Interviewer: The target is an antibiotic biosynthesis monooxygenase from Actinomycetota: MIMRVWRGWTRPEDAADYERYMEEMALPAYGNVEGNLAVYMARRDDGDRVEFAMFTVWDSIEAIERFAGPDYERAVFFPEDERFLVDKELTVSHYEIYGSR

The starting nanobody, numbered sequentially along its chain, is: EVQLVESGGGLVQPGGSLRLSCAASGRLDGLYWVGWYRQAPGKGRELVAGILVANGFTGYADSVKGRFTISRDNAKNTLYLQMNSLRPEDTAVYYCAFMLHEDDEDRLELYDYWGQGTLVTVSS

A model of the two together, with the target as the first chain:
Amino acid sequence: MIMRVWRGWTRPEDAADYERYMEEMALPAYGNVEGNLAVYMARRDDGDRVEFAMFTVWDSIEAIERFAGPDYERAVFFPEDERFLVDKELTVSHYEIYGSR
Amino acid sequence: EVQLVESGGGLVQPGGSLRLSCAASGRLDGLYWVGWYRQAPGKGRELVAGILVANGFTGYADSVKGRFTISRDNAKNTLYLQMNSLRPEDTAVYYCAFMLHEDDEDRLELYDYWGQGTLVTVSS
């Protein structure tokens, strides 16, 4: 199993709207992909910004390619990300999951 | 630079159908989202339907699900919106949008391109 991790940042006044946007737009996009096992959307305060993190779990790199295309280490952006994000990761980290409870 | 030209709008009776087209020209490298948006008088622009290019996922506004169908002809760089069972509340200026990221080594910039809009009026 593979965990894919992306991070982006908003202004504090935009954070609640971005939470809703990600729930409405991002979750369905993942749910239509064979081999997506889980999606965790998380946030934390980061000084004068709010950090958002997408932790997604996949059964294979091939499954990730069905979501992100053959250049799967590049971030996938949704249409309103430009409006909300003041900073963002352009490449996405991938971890082999070697344990869980 | 990308240029978008919408066509297919017009006046139609309730229950009728229209098909909108959006022809794109220019460099489309990095295209990640294509969509139809609409703006009724005195309201903000809202998403009607869109396609996430990487995996083909289509999203529809709840108000149009089952009535509208978005489709894309990649060979012609043309985006379509088939609108069936039209209602007066579908009256709006419809815009297509193509959203690209430009890949400059480790830097990605996000850009959106919009057409000038095509008017759809649904009136008895």

Designer: All structures and binding effects here are computed predictions, not laboratory measurements.

Interviewer: The first mutant carries N55R and F57V in CDR2. N55 rests on the target's F67, and F57 on its helical P28, A29 and N32. Is predicted binding unchanged?

Designer: No, it goes down, and no reliable pose emerges. Arginine may crowd its site or valine may cover too little helix. The starting design remains the parent.

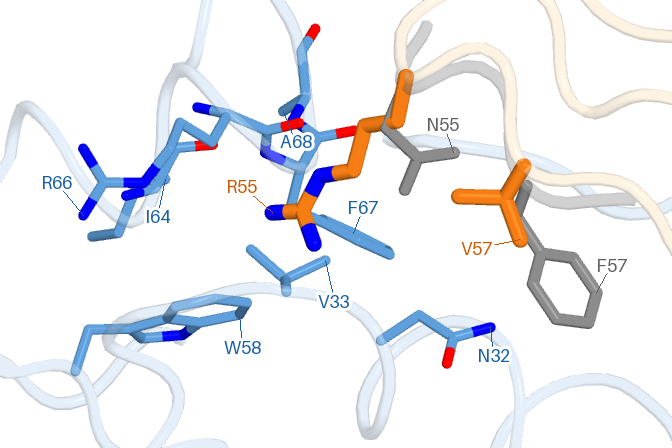
N55R and F57V overlaid on the parent's pose near the target's N32, V33 and F67, with old side chains gray, new ones orange and target residues blue. Only one of the repeated predictions is pictured each time, with dashes for its possible hydrogen bonds; a bond that most other predictions lack is treated as absent in the text.

Interviewer: Next, F57S removes that same ring, while H101E in CDR3 replaces a histidine hydrogen-bonded to the target's R74. Is the prediction better, worse or a tie?

Designer: A tie, so the parent stays. The pose shifts, and S57 hydrogen-bonds to the target's A29 backbone. E101 forms a salt bridge with R74 while the binder's D103 loses its own, so gains and losses may cancel.

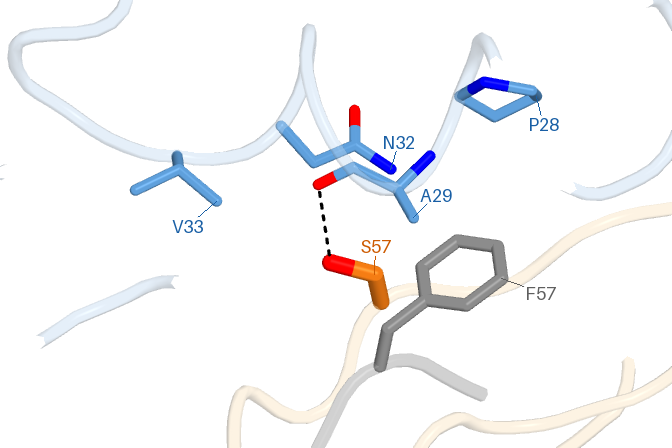
F57S beside the target's P28, A29 and N32.

Interviewer: L52 in CDR2 lies against the target's V76 and F78, and M99 in CDR3 against its P79. Do L52P and M99N sacrifice predicted strength?

Designer: Yes, and the pose becomes uncertain. Proline could distort the loop, and asparagine puts a polar group on a greasy patch; either might be responsible.

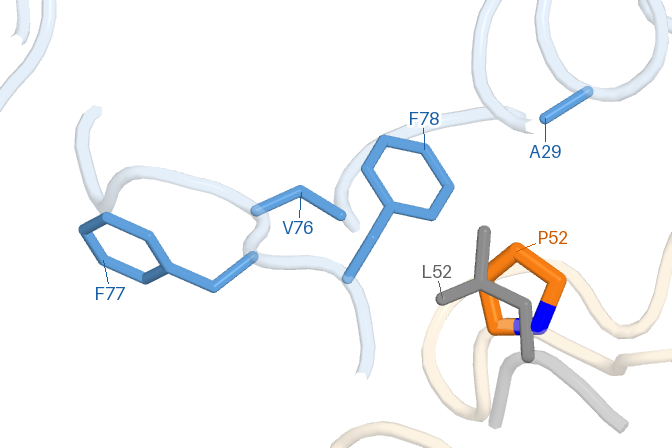
L52P near the target's V76, F77 and F78.

Interviewer: Y32 in CDR1 touches the target's F77 and F78, and L110 in CDR3 its E82 and K88. Is modelled binding preserved, improved or reduced by Y32P with L110Q?

Designer: Reduced, again without a dependable pose. Both edits give up hydrophobic contact, which may explain it.

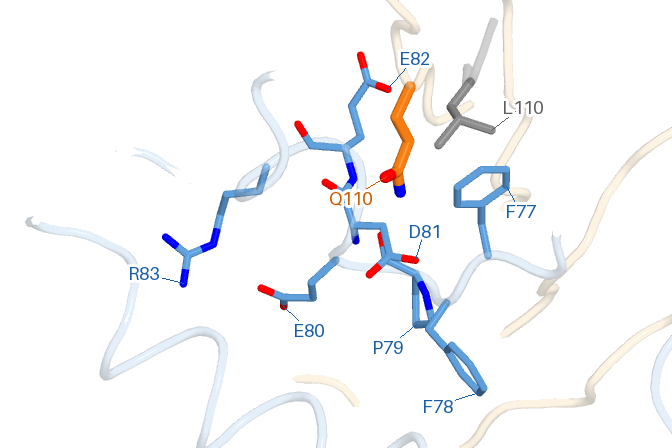
L110Q overlaid on the parent's pose near the target's F77, P79 and E82.

Interviewer: L108 in CDR3 sits on the target's L90. Is L108W a predicted improvement?

Designer: No, it is neither better nor worse. Tryptophan reaches the target's R74 as well as L90, but the binder's L110 leaves K88, perhaps offsetting that. The parent stands.

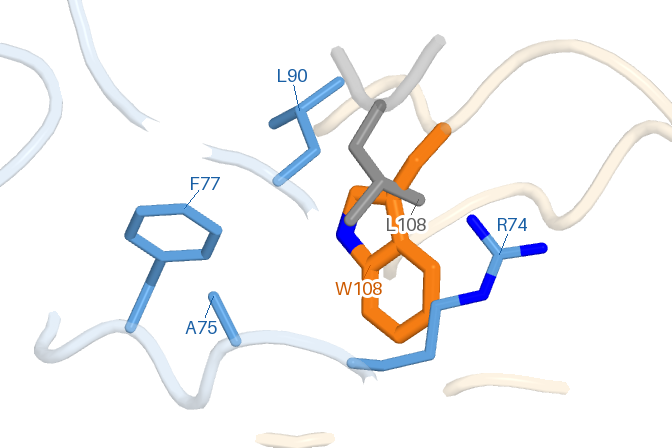
L108W beside the target's R74 and L90.

Interviewer: Y32F removes a hydroxyl from the ring on the target's F77 and F78, and F57Y adds one to the ring on its P28, A29 and N32. Predicted verdict?

Designer: Neutral, so neither is kept. F32 holds only F77, while Y57 retains all three helix contacts. The hydroxyls seem to matter little.

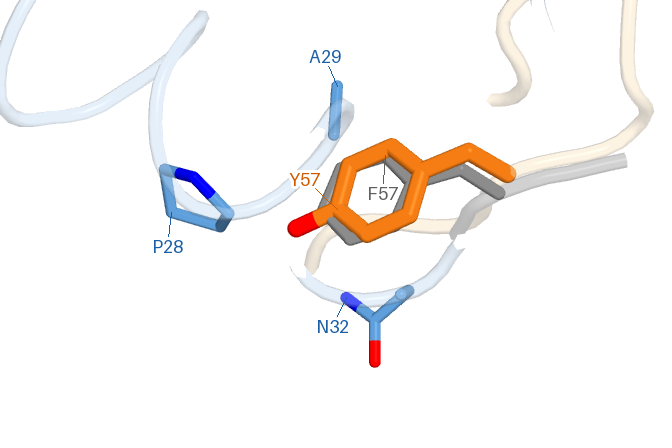
F57Y against the target's P28, A29 and N32.

Interviewer: Y32N replaces that ring on the target's F77 and F78, and M99L changes the methionine on its P79. Is computed binding unchanged?

Designer: No, it goes up, and this mutant becomes the parent. The binder's N32 hydrogen-bonds to the target's F77 backbone, while L99 only grazes F77. The binder's H101 also bonds to the A75 backbone, and its framework L47 meets P79. Gripping the loop's backbone may help, though neither edit can claim sole credit.

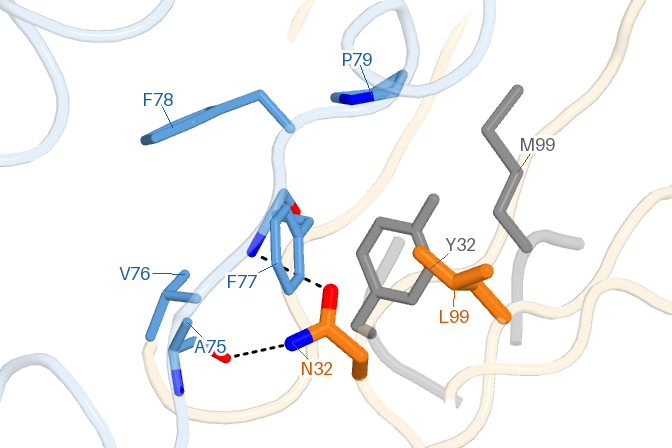
Y32N and M99L along the target's A75 to P79.

Interviewer: N32D puts a charge on the binder residue bonded to the target's F77 backbone. Better, worse or tied in the prediction?

Designer: Worse. Aspartate loses the bond and merely brushes the target's A75 and F77. Asparagine probably donates a hydrogen to a backbone carbonyl, which a carboxylate cannot do.

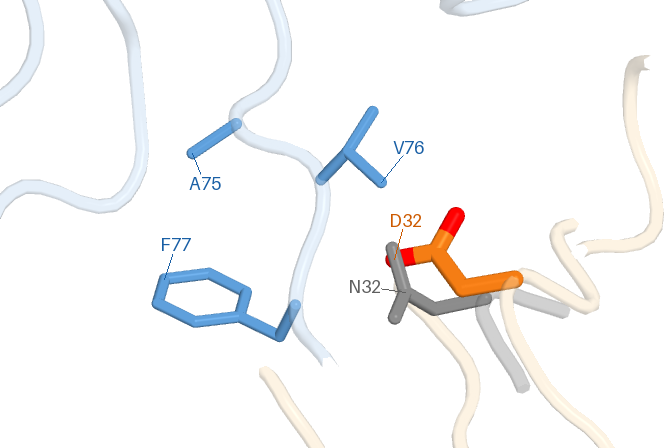
N32D near the target's A75, V76 and F77.

Interviewer: F57 now covers the target's P28 and A29, and L110 its F77, K88 and L90. Do F57Q and L110V cost predicted strength?

Designer: Yes, a great deal, and no convincing pose remains. Valine may fall short of leucine's partners, or glutamine may suit the helix poorly.

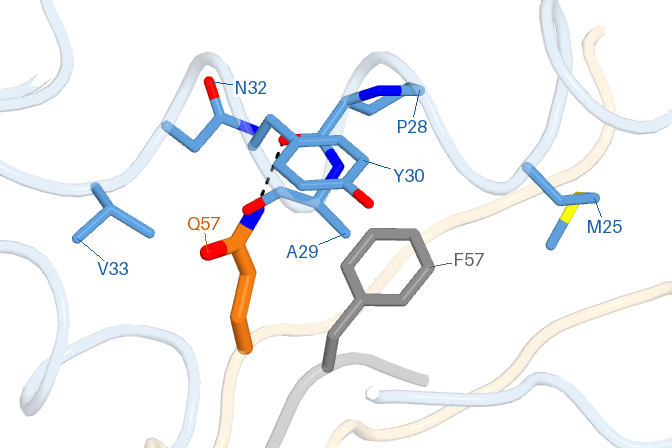
F57Q near the target's M25, P28 and A29.

Interviewer: N32Q lengthens the side chain bonded to the target's F77, and E109S in CDR3 shortens one that skims its L90. Is expected binding preserved, improved or reduced?

Designer: Reduced. Yet Q32 bonds to the backbone of both the target's A75 and F77, and S109 still skims L90. The binder's N55 loses a bond to the F67 backbone, but the contacts offer no clear explanation.

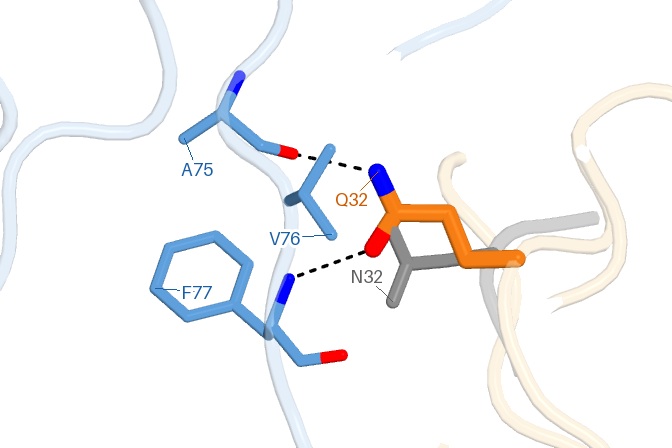
N32Q beside the target's A75, V76 and F77.

Interviewer: D112 in CDR3 sits close to the target's E82, another negative charge. Does D112L improve predicted binding?

Designer: Yes, greatly, and it joins the parent. Leucine lies against E82, probably removing repulsion while adding contact with the glutamate's carbon chain.

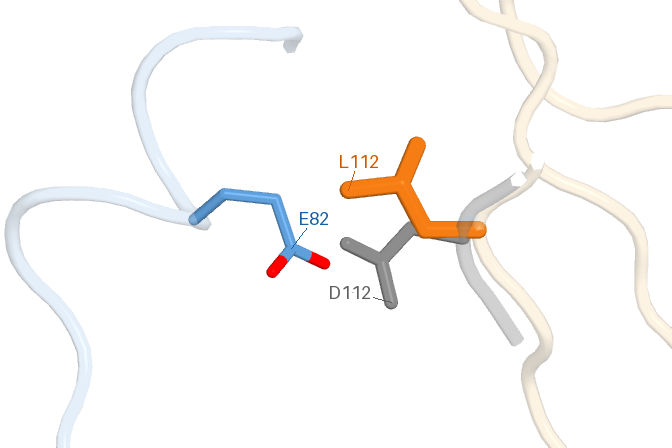
D112L beside the target's E82.

Interviewer: W33 in CDR1 spans the target's F77, F78 and P79, while G59 in CDR2 scarcely reaches its M25. Predicted verdict on W33Y with G59E?

Designer: Strongly detrimental. Both new residues touch the target's M25, but Y33 loses F77 and F78, keeping P79. The smaller ring may cover too little, or the glutamate may be unwelcome beside methionine.

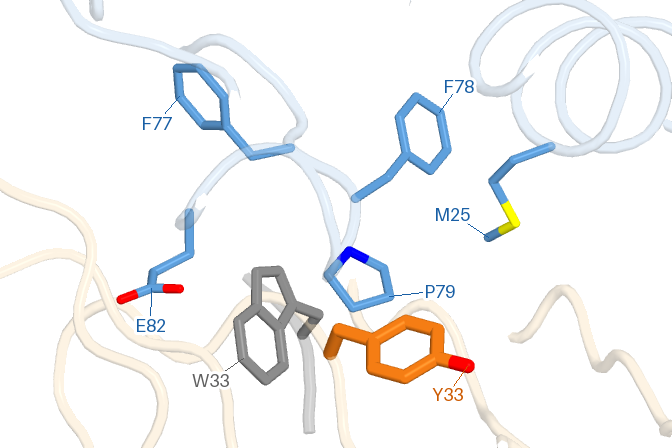
W33Y among the target's M25, F77, F78 and P79.

Interviewer: W33F alters that same tryptophan, and L108M replaces a leucine touching the target's R74 and L90. Is modelled binding unchanged?

Designer: No, it drops sharply. F33 keeps only the target's P79, and M108 only L90. The framework's Y37 and L47 also let go of P79. Two losses involving W33 suggest its large ring matters, though neither isolates it.

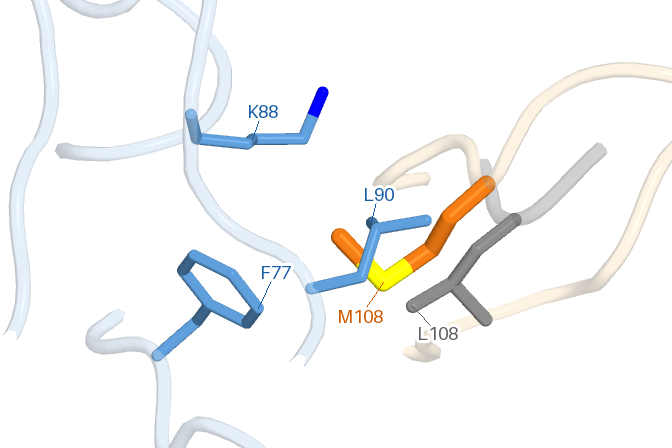
L108M near the target's F77, K88 and L90, with the parent overlaid on the new pose.

Interviewer: N55 bonds to the target's F67 backbone, while H101 touches its R74 and bonds to its A75 backbone. Do you tag N55S with H101Y as a predicted better, worse or tie?

Designer: Better, and both enter the parent. S55 makes only glancing contact. Y101 keeps the histidine's contacts and adds packing and a backbone bond at the target's L90. That longer reach plausibly helps, though serine may contribute.

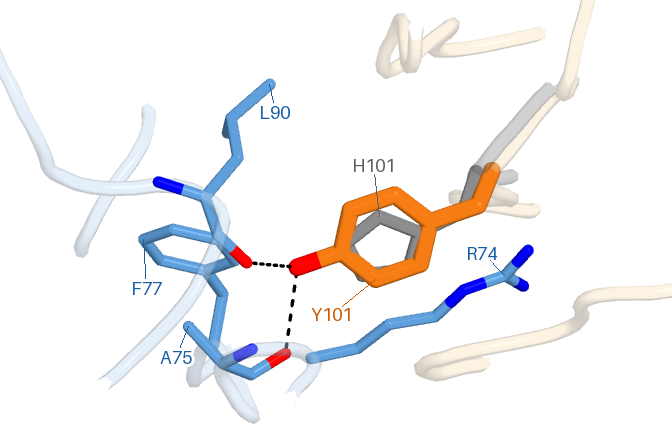
H101Y beside the target's R74, A75 and L90.

Interviewer: L108 now touches just the target's R74. Does L108Y sacrifice computed strength?

Designer: Yes, severely. Y108 trades R74 for the target's L90, while the binder's W33 loses F78 and its framework loses P79. Tryptophan was tolerated here earlier, so size alone is an unlikely cause; a ring may now compete with Y101.

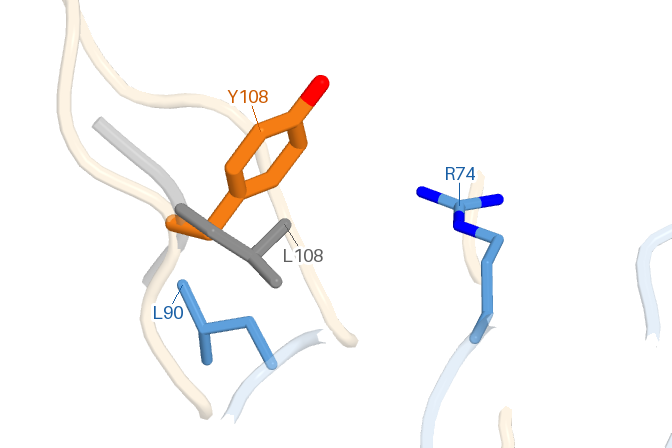
L108Y near the target's R74 and L90, with the parent overlaid on the new pose.

Interviewer: The binder's N32 bonds to the target's F77 backbone, and S55 brushes its V33, R66 and F67. Is predicted binding preserved, improved or reduced by N32Q with S55N?

Designer: Greatly reduced. Q32 loses the F77 bond, N55 bonds to the target's A29 backbone, and framework contacts with P79 and E80 disappear. Glutamine's extra length may misplace the binder, though both mutants carrying it have a second edit.

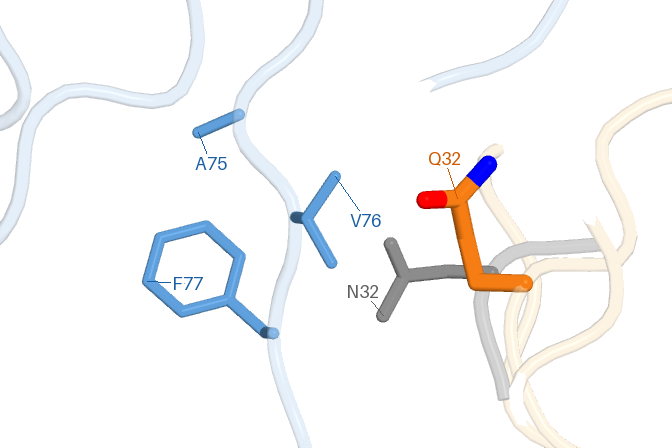
N32Q near the target's A75, V76 and F77.

Interviewer: Which design comes out best?

Designer: The one carrying Y32N, N55S, M99L, H101Y and D112L. It is predicted to bind far better than the start, with a confidently modelled interface: EVQLVESGGGLVQPGGSLRLSCAASGRLDGLNWVGWYRQAPGKGRELVAGILVASGFTGYADSVKGRFTISRDNAKNTLYLQMNSLRPEDTAVYYCAFLLYEDDEDRLELYLYWGQGTLVTVSS

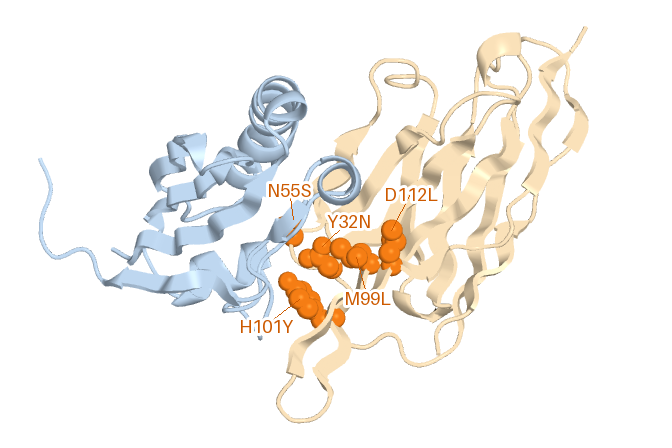
The final complex, with the target pale blue, the binder pale orange and side chains that differ from the start as orange spheres.

Interviewer: What does this target want from a binder?

Designer: The predictions favor a grip on its stretch from R74 to E82. On the binder, that means asparagine at 32 for the F77 backbone, tryptophan at 33 across F77 to P79, leucine at 52 on F78, and framework Y37 and L47 against P79. Tyrosine at 101 links the target's R74, A75 and L90, with D103 pairing with R74 and leucines at 108 and 110 alongside. A ring at 57 suits the target's P28 and A29 helix, although serine is tolerated in one paired mutant.

The clearest single gain is leucine replacing aspartate at 112, so avoid negative charge facing the target's E82. The predictions also disfavor aspartate at 32 and tyrosine at 108 alongside Y101. Less certainly, since they come with other edits, avoid glutamine at 32, smaller rings at 33, proline at 32 or 52, and shorter or polar residues at 110.